The target is ribosomal silencing factor RsfS.

Target sequence: MESDKLARAIVDLIVGKLGEDVLLLDIRPVSMIADYFVICHGASERQIQAIHEEIVAELQKMGFRALHSEGTSMSGWMLLDYGSVIVHIFLPLTRQYYNLEQLWRDAKTVVRIL

Starting binder: QDLLARLLDLAYGSKNEKIAEQARRLAEQIERYEERYRRDGGEDDEEKREAPRAFLSLISRFFSRLRKEEAKQ

Structure prediction before any mutation:
């Protein structure tokens, strides 16, 4: 599966679990880290855990396993590394604090779903 | 190994503008974490004292990809 299709599938899963302010960034022009970032937040630790579990379960059904993961729902920043696509699931204040969007502000916004 | 020093060396020394700019931004973010720690007096949660593990993971990928690029010489 192409990395843009994988990233869009992850966006759809996040929306289906009511993830908020979902942002798909094409970072290829400005970074060598990955092709895409998917960034979102959820209102509670329970919700970001549910979003994380949905992504892991559904992508596994599609034949994709995360290469690496970091963080817990308690830390407020959960990272899923699918190689070409990196998913960032935040609590709202943690998203504001680390402000990844500013760090990669020159990346192309492919999708923004408030 | 001092990640900040390595990032700054790339930010000012790399001829590849994409690598230099990315290194500069990562270095700036580490400095922001350190400045917040100093301003807050250093007695906050131990996890706030250090760059978060997720951010360190991104830096690790940056250096891993850079190492692969250098090996293509």
């Amino acid at each position: 599966m192409e990395s843009d299709k994988l990233a869009r599938a992850i966006v759809d899963l996040i929306v289906g679990k009511l993830g908020e302010d979902v942002l798909l960034l094409d970072i290829r022009p400005v970074s060598m880290i990955a092709d895409y970032f998917v960034i979102c937040h959820g209102a509670s630790e329970r919700q970001i855990q549910a979003i994380h579990e949905e992504i892991v379960a559904e992508l596994q059904k599609m034949g994709f396993r995360a290469l690496h993961s970091e963080g817990t729902s308690m830390s407020g920043w959960m990272l899923l590394d699918y190689g070409s696509v990196i998913v960032h699931i935040f609590l709202p204040l943690t998203r504001q604090y680390y402000n990844l969007e500013q760090l990669w502000r020159d990346a192309k916004t492919v999708v923004r779903i408030l | 190994q001092d990640l900040l020093a390595r990032l700054l060396d790339l930010a000012y020394g790399s001829k590849n503008e994409k690598i230099a700019e990315q290194a500069r931004r990562l270095a700036e973010q580490i400095e922001r974490y350190e400045e917040r720690y100093r301003r807050d007096g250093g007695e906050d949660d131990e996890e706030k004292r250090e760059a978060p593990r997720a951010f360190l993971s991104l830096i690790s990928r940056f250096f891993s990809r850079l190492r692969k690029e250098e090996a293509k010489q």

Every structure and binding outcome here comes from computation, and none has been measured.

## Trial 1: positions 24, 25 and 66

With mutations R24Q, R25P and L66D, predicted affinity falls far below that of the template, the best design so far and for now the starting binder. No reliable complex emerges, so only the old contacts offer clues. Binder R25 forms a salt bridge with target D106 and a hydrogen bond to the L103 backbone, while binder L66 rests on target M32. Proline probably disrupts the helix, and aspartate is a poor partner for methionine. The template stays.

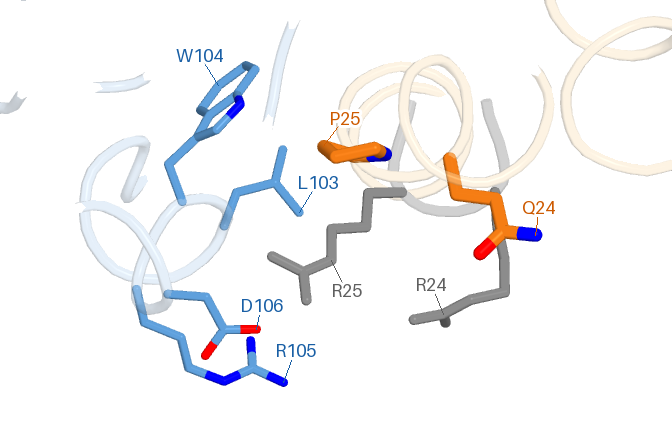
R25P and R24Q near target L103, W104, R105 and D106, with old side chains gray, new ones orange and target residues blue. In every panel, a dashed line is a polar contact in that particular model; the text counts only contacts that most of the models share.

## Trial 2: positions 22, 25, 54 and 66

Q22E, R25K, A54V and L66Y yield a binder predicted to grip the target far less firmly than the template, and none is kept. In the template, Q22 hydrogen-bonds to target S31, A54 sits against target W77 and L79, and L66 meets target M32. Larger side chains at 54 and 66 might crowd those spots, but the variant's placement is too uncertain to tell.

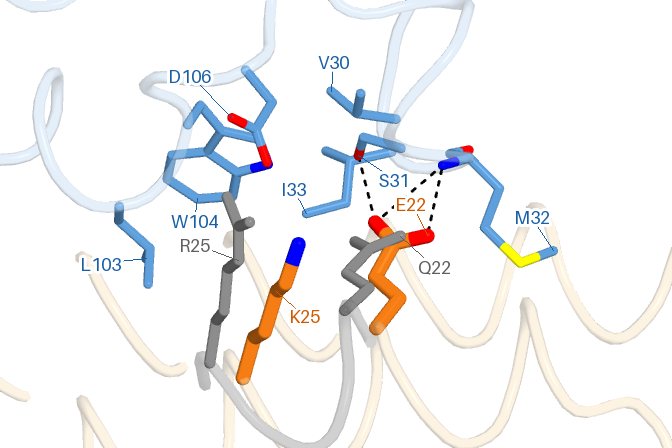
Q22E and R25K near target S31, M32, I33, L103 and D106.

## Trial 3: positions 18, 26, 36 and 53

The affinity of the K18N, L26M, R36V and R53Y variant is estimated to be lower than the template's. Binder K18 hydrogen-bonds to the backbone of target R28 and S31, whereas the shorter asparagine bonds only to P29. Valine at 36 gives up arginine's hydrogen bond to the target Y97 backbone. These losses may outweigh the new packing of M26 on target W104 and Y53 on target E70. The set is dropped.

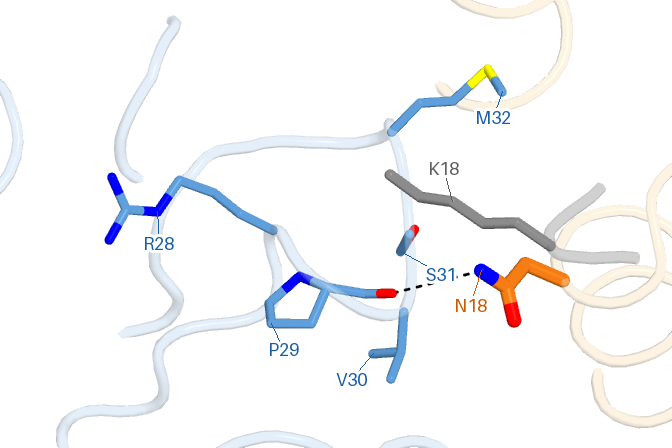
K18N beside the target loop from R28 to M32.

## Trial 4: positions 19, 22 and 32

I19K, Q22H and R32L send predicted affinity sharply down, leaving the template in place. The model cannot settle on a bound arrangement. Binder R32 has no consistent partner to lose, so suspicion falls on the others: lysine puts a charge where I19 meets the greasy target M32, and histidine may not reproduce the hydrogen bond from Q22 to target S31.

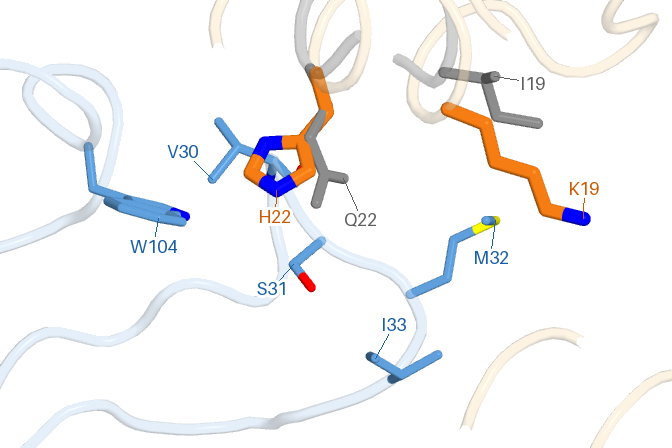
Q22H and I19K near target V30, S31, M32, I33 and W104.

## Trial 5: positions 22, 25, 33 and 58

Q22E, R25M, Y33Q and L58I produce a binder expected to hold the target more firmly than the template. E22 keeps the hydrogen bond to target S31 and adds bonds to W104 and the M32 backbone. M25 gives up the salt bridge to target D106, but escapes the like charge of R105 and lies on L103 and W104, a nonpolar surface that plausibly suits it. Binder Q33 still meets target Y98, while I58 trades target I33, F37 and I86 for W77.

All four go into the new template. Q22E also appears in trial 2, so the mutations accompanying it evidently matter.

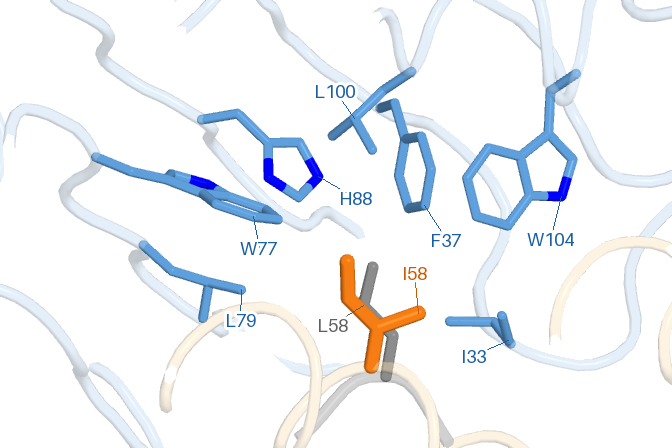
L58I among target I33, F37, W77, L79, H88 and W104.

## Trial 6: positions 18, 29, 65 and 69

For K18R, Q29Y, R65K and E69L, estimated affinity is much higher than the template's, and this becomes the new template. Binder R18 preserves the backbone bonds to target R28 and S31 and now leans on M32. Y29 covers target L100 as well as L103 and hydrogen-bonds to the Y98 backbone, using both halves of tyrosine's chemistry. K65 forms a salt bridge with target D81 and bonds to the I33 and G83 backbones. L69 replaces a charge beside target M32 with a hydrophobic partner. The whole binder also shifts, so no single mutation can take the credit.

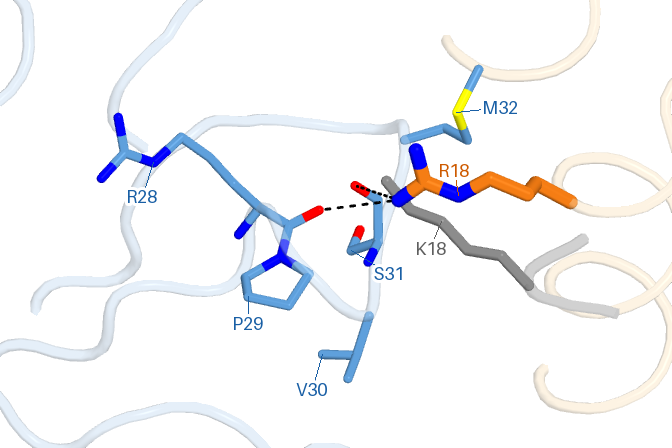
K18R beside target R28, P29, V30, S31 and M32.

## Trial 7: positions 36, 37, 51 and 55

Under R36F, Y37L, A51Q and F55V, computed affinity drops steeply, and the template stands. Phenylalanine at 36 still lies on target Y97 but cannot make arginine's hydrogen bond to its backbone. Binder F55 spans target W77 and Y98, while the smaller valine reaches only W77. Positions 37 and 51 have little contact either way, making 36 and 55 the likelier causes.

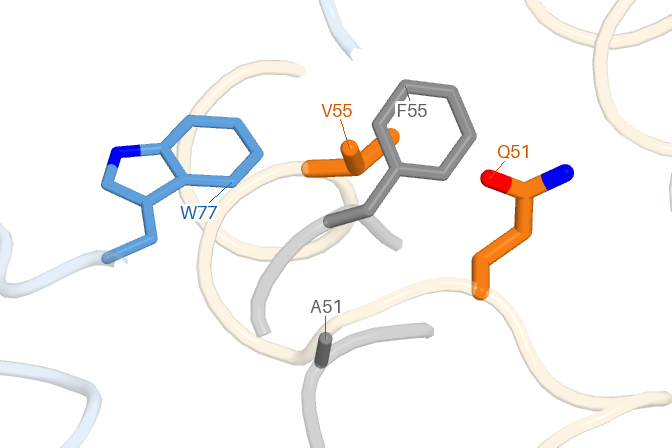
F55V and A51Q near target W77, with the old binder laid onto the new pose.

## Trial 8: positions 26, 32, 50 and 54

L26M, R32Q, E50K and A54I give a binder predicted to grip less firmly than the template, and they are set aside. Binder I54 gains packing on target E70, G71, S75 and W77, and M26 finds target I33. However, K50 loses glutamate's contact with target S75, and the unchanged binder R61 loses its bonds to target H68 and E70. Added bulk may be disturbing contacts further along the helix.

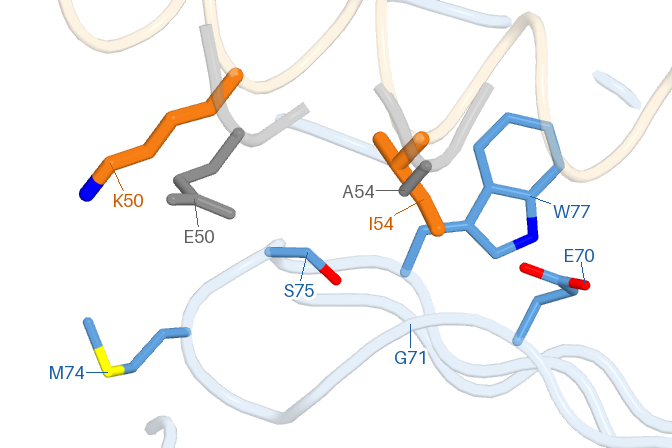
A54I and E50K near target E70, G71, M74, S75 and W77.

## Trial 9: positions 22, 25, 33 and 40

The E22V, M25H, Q33D and D40I variant is estimated to bind far more weakly than the template and is discarded. It has no dependable docked structure. Valine and isoleucine cannot replace the side-chain hydrogen bonds from binder E22 to target S31 and from D40 to target Y97. More polar residues also replace M25 on target L103 and W104, and Q33 on target Y98. Any of these could contribute.

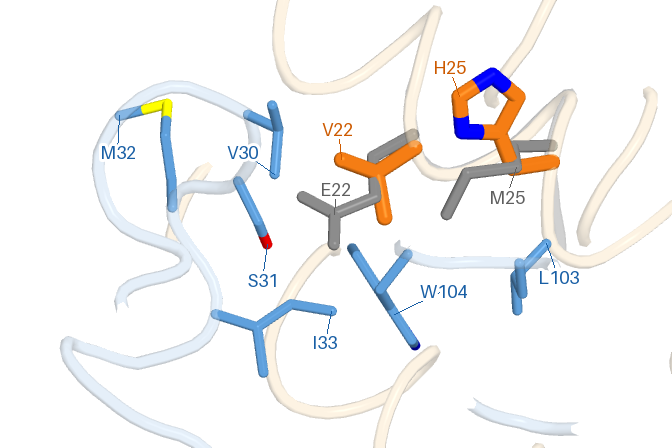
E22V and M25H near target S31, M32, I33, L103 and W104.

## Trial 10: positions 26, 36, 55 and 57

With L26R, R36Q, F55I and S57T, predicted affinity is down by a wide margin, so the template is unchanged. The binder's position is unresolved. As in trial 7, it loses both the arginine at target Y97 and the ring against target W77 and Y98. Arginine at 26 may also be awkward near the nonpolar target L103 and W104.

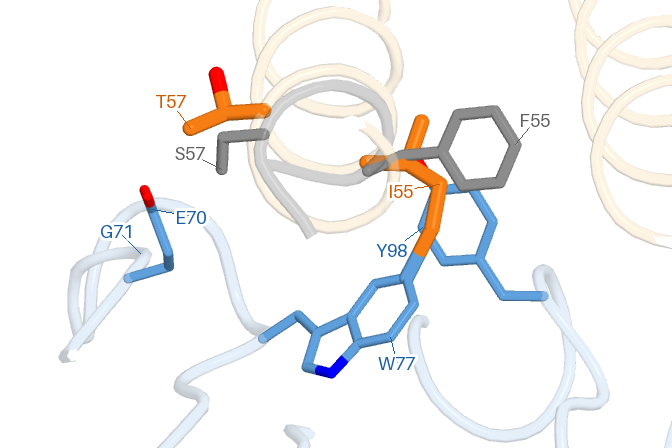
F55I and S57T near target E70, G71, W77 and Y98.

## Trial 11: positions 36, 57 and 61

R36K, S57R and R61Y yield a binder modelled to grip about as firmly as the template. K36 retains the hydrogen bond to the target Y97 backbone. Y61 gives up arginine's bonds to target H68 and E70, but packs on H68, L79 and D81 and hydrogen-bonds to D81. R57 takes over the salt bridge to target E70, while binder F62 loses target I86 and H88. Gains and losses seem to cancel, and the template stays.

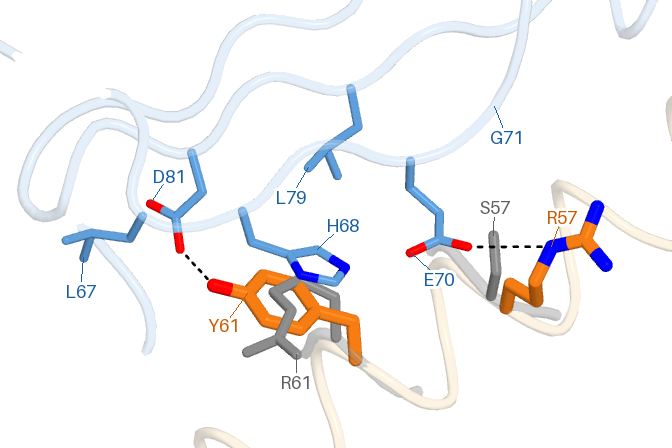
R61Y and S57R near target H68, E70, L79 and D81.

## Trial 12: positions 18, 37 and 61

Estimated affinity for R18Y, Y37P and R61L is far lower than the template's, and none carries forward. Y18 keeps the backbone bonds to target R28 and S31, so those alone are not enough. L61 touches target I33 and D81 but, unlike arginine or tyrosine, offers no polar group to this partly acidic patch. Proline at 37 probably strains the binder's helix as well.

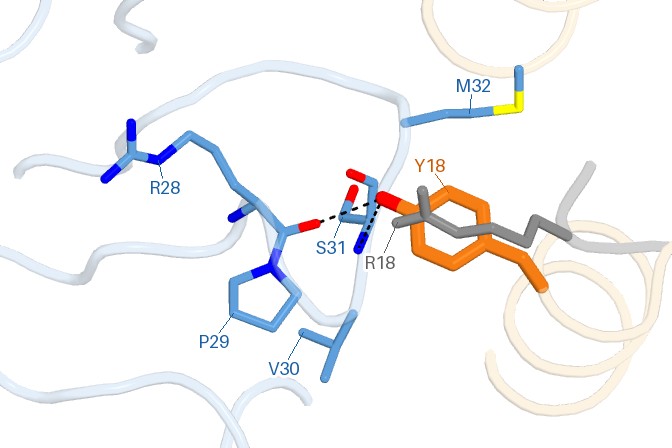
R18Y beside target R28, P29, V30, S31 and M32.

## Trial 13: positions 16, 19, 52 and 58

N16G, I19V, P52I and I58L push predicted affinity down sharply, with no trustworthy complex to inspect. Valine shortens binder I19's reach toward target M32, and leucine reshapes the side chain lying on target E70, W77 and L79. Yet the starting binder docks with L58, and N16 and P52 only graze the target. The contacts do not explain so large a drop, and the template remains.

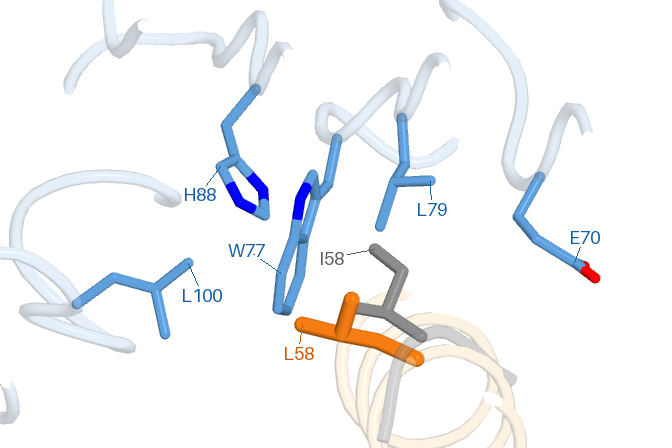
I58L among target E70, W77, L79, H88 and L100.

## Trial 14: positions 36, 52 and 61

R36K, P52F and R61Y make a binder predicted to grip more firmly than the template, which it replaces. K36 keeps the hold on target Y97 and adds a hydrogen bond through its own backbone. Y61 again lies across target H68, L79 and D81, bonding to D81. F52 hydrogen-bonds to target Y98 through its backbone, perhaps because removing proline frees an amide NH. The difference from trial 11 lies in gaining F52, keeping S57, or both.

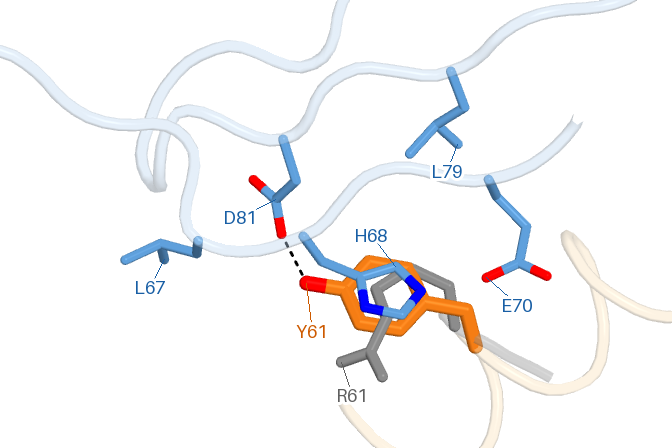
R61Y near target L67, H68, E70, L79 and D81.

## Trial 15: positions 18, 26, 61 and 65

The R18K, L26E, Y61F and K65A variant has an estimated affinity far below the template's and is not adopted. No convincing binding mode appears. Phenylalanine lacks the hydroxyl that Y61 offers target D81, and alanine removes K65's salt bridge to the same residue. Leaving that acid without either partner is a plausible cause, though E26 also puts a charge near target L103. Lysine at 18 already bonds to the target loop in the starting binder.

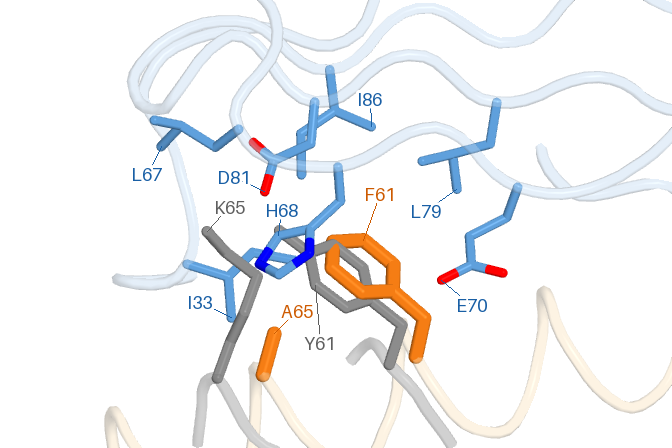
Y61F and K65A near target I33, H68, L79, D81 and I86.

## Trial 16: positions 18, 50 and 51

With R18Q, E50R and A51G, predicted affinity is essentially flat, and the template is retained. Q18 still touches target M32 but loses the backbone bonds to R28 and S31. R50 swaps packing on target S75 for a hydrogen bond to the M74 backbone, and G51 remains at the fringe. Either the new bond compensates, or those made by binder residue 18 are dispensable here.

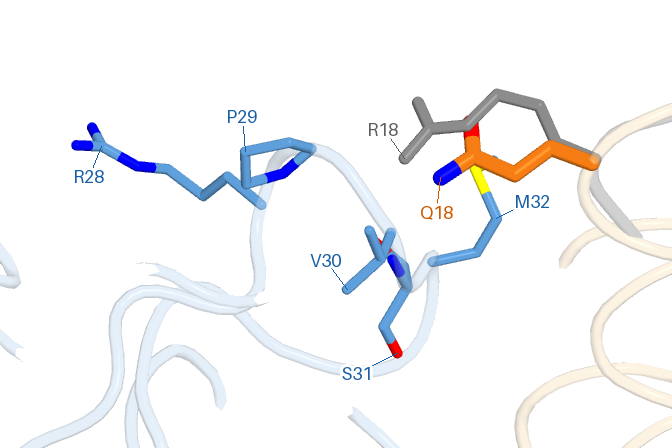
R18Q beside target R28, P29, V30, S31 and M32.

## The final design

The best design comes from trial 14 and carries the mutations of trials 5, 6 and 14. Its modelled interface is confident, and it is predicted to bind far better than the starting binder.

Final binder: QDLLARLLDLAYGSKNERIAEEARMLAEYIERQEEKYRRDGGEDDEEKREAFRAFLSIISYFFSKLRKLEAKQ

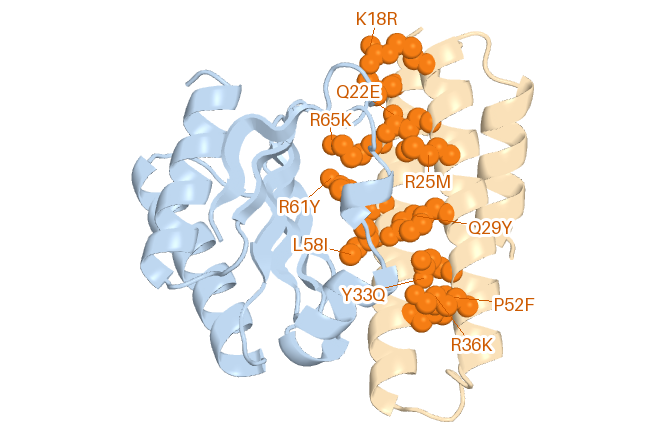
The whole final complex, with the target pale blue, the binder pale orange and side chains that differ from the start as orange spheres.

## What this target wants

The predictions favor a hydrophobic center spread over two binder helices. F55, I58 and F62 cover target W77, L79 and F37, while M25 and Y29 cover target L100, L103 and W104. Binder I19, L66 and L69 supply nonpolar partners for target M32 and I33.

Around that center, the favored side chains make specific polar contacts: E22 to target S31, lysine or arginine at 36 and aspartate at 40 to target Y97, and Y61 and K65 to target D81. Binder F52 adds a backbone bond to target Y98. Position 18 appears more flexible, accepting arginine or, alongside other changes, glutamine.

The predictions disfavor variants that put proline into the helix at 25 or 37, place charges at 19, 26 or 66, shrink F55, enlarge A54, or strip the polar groups from 22, 36, 61 and 65. Since every trial changes several residues, these are patterns across combinations, and the effect of each mutation alone remains an inference.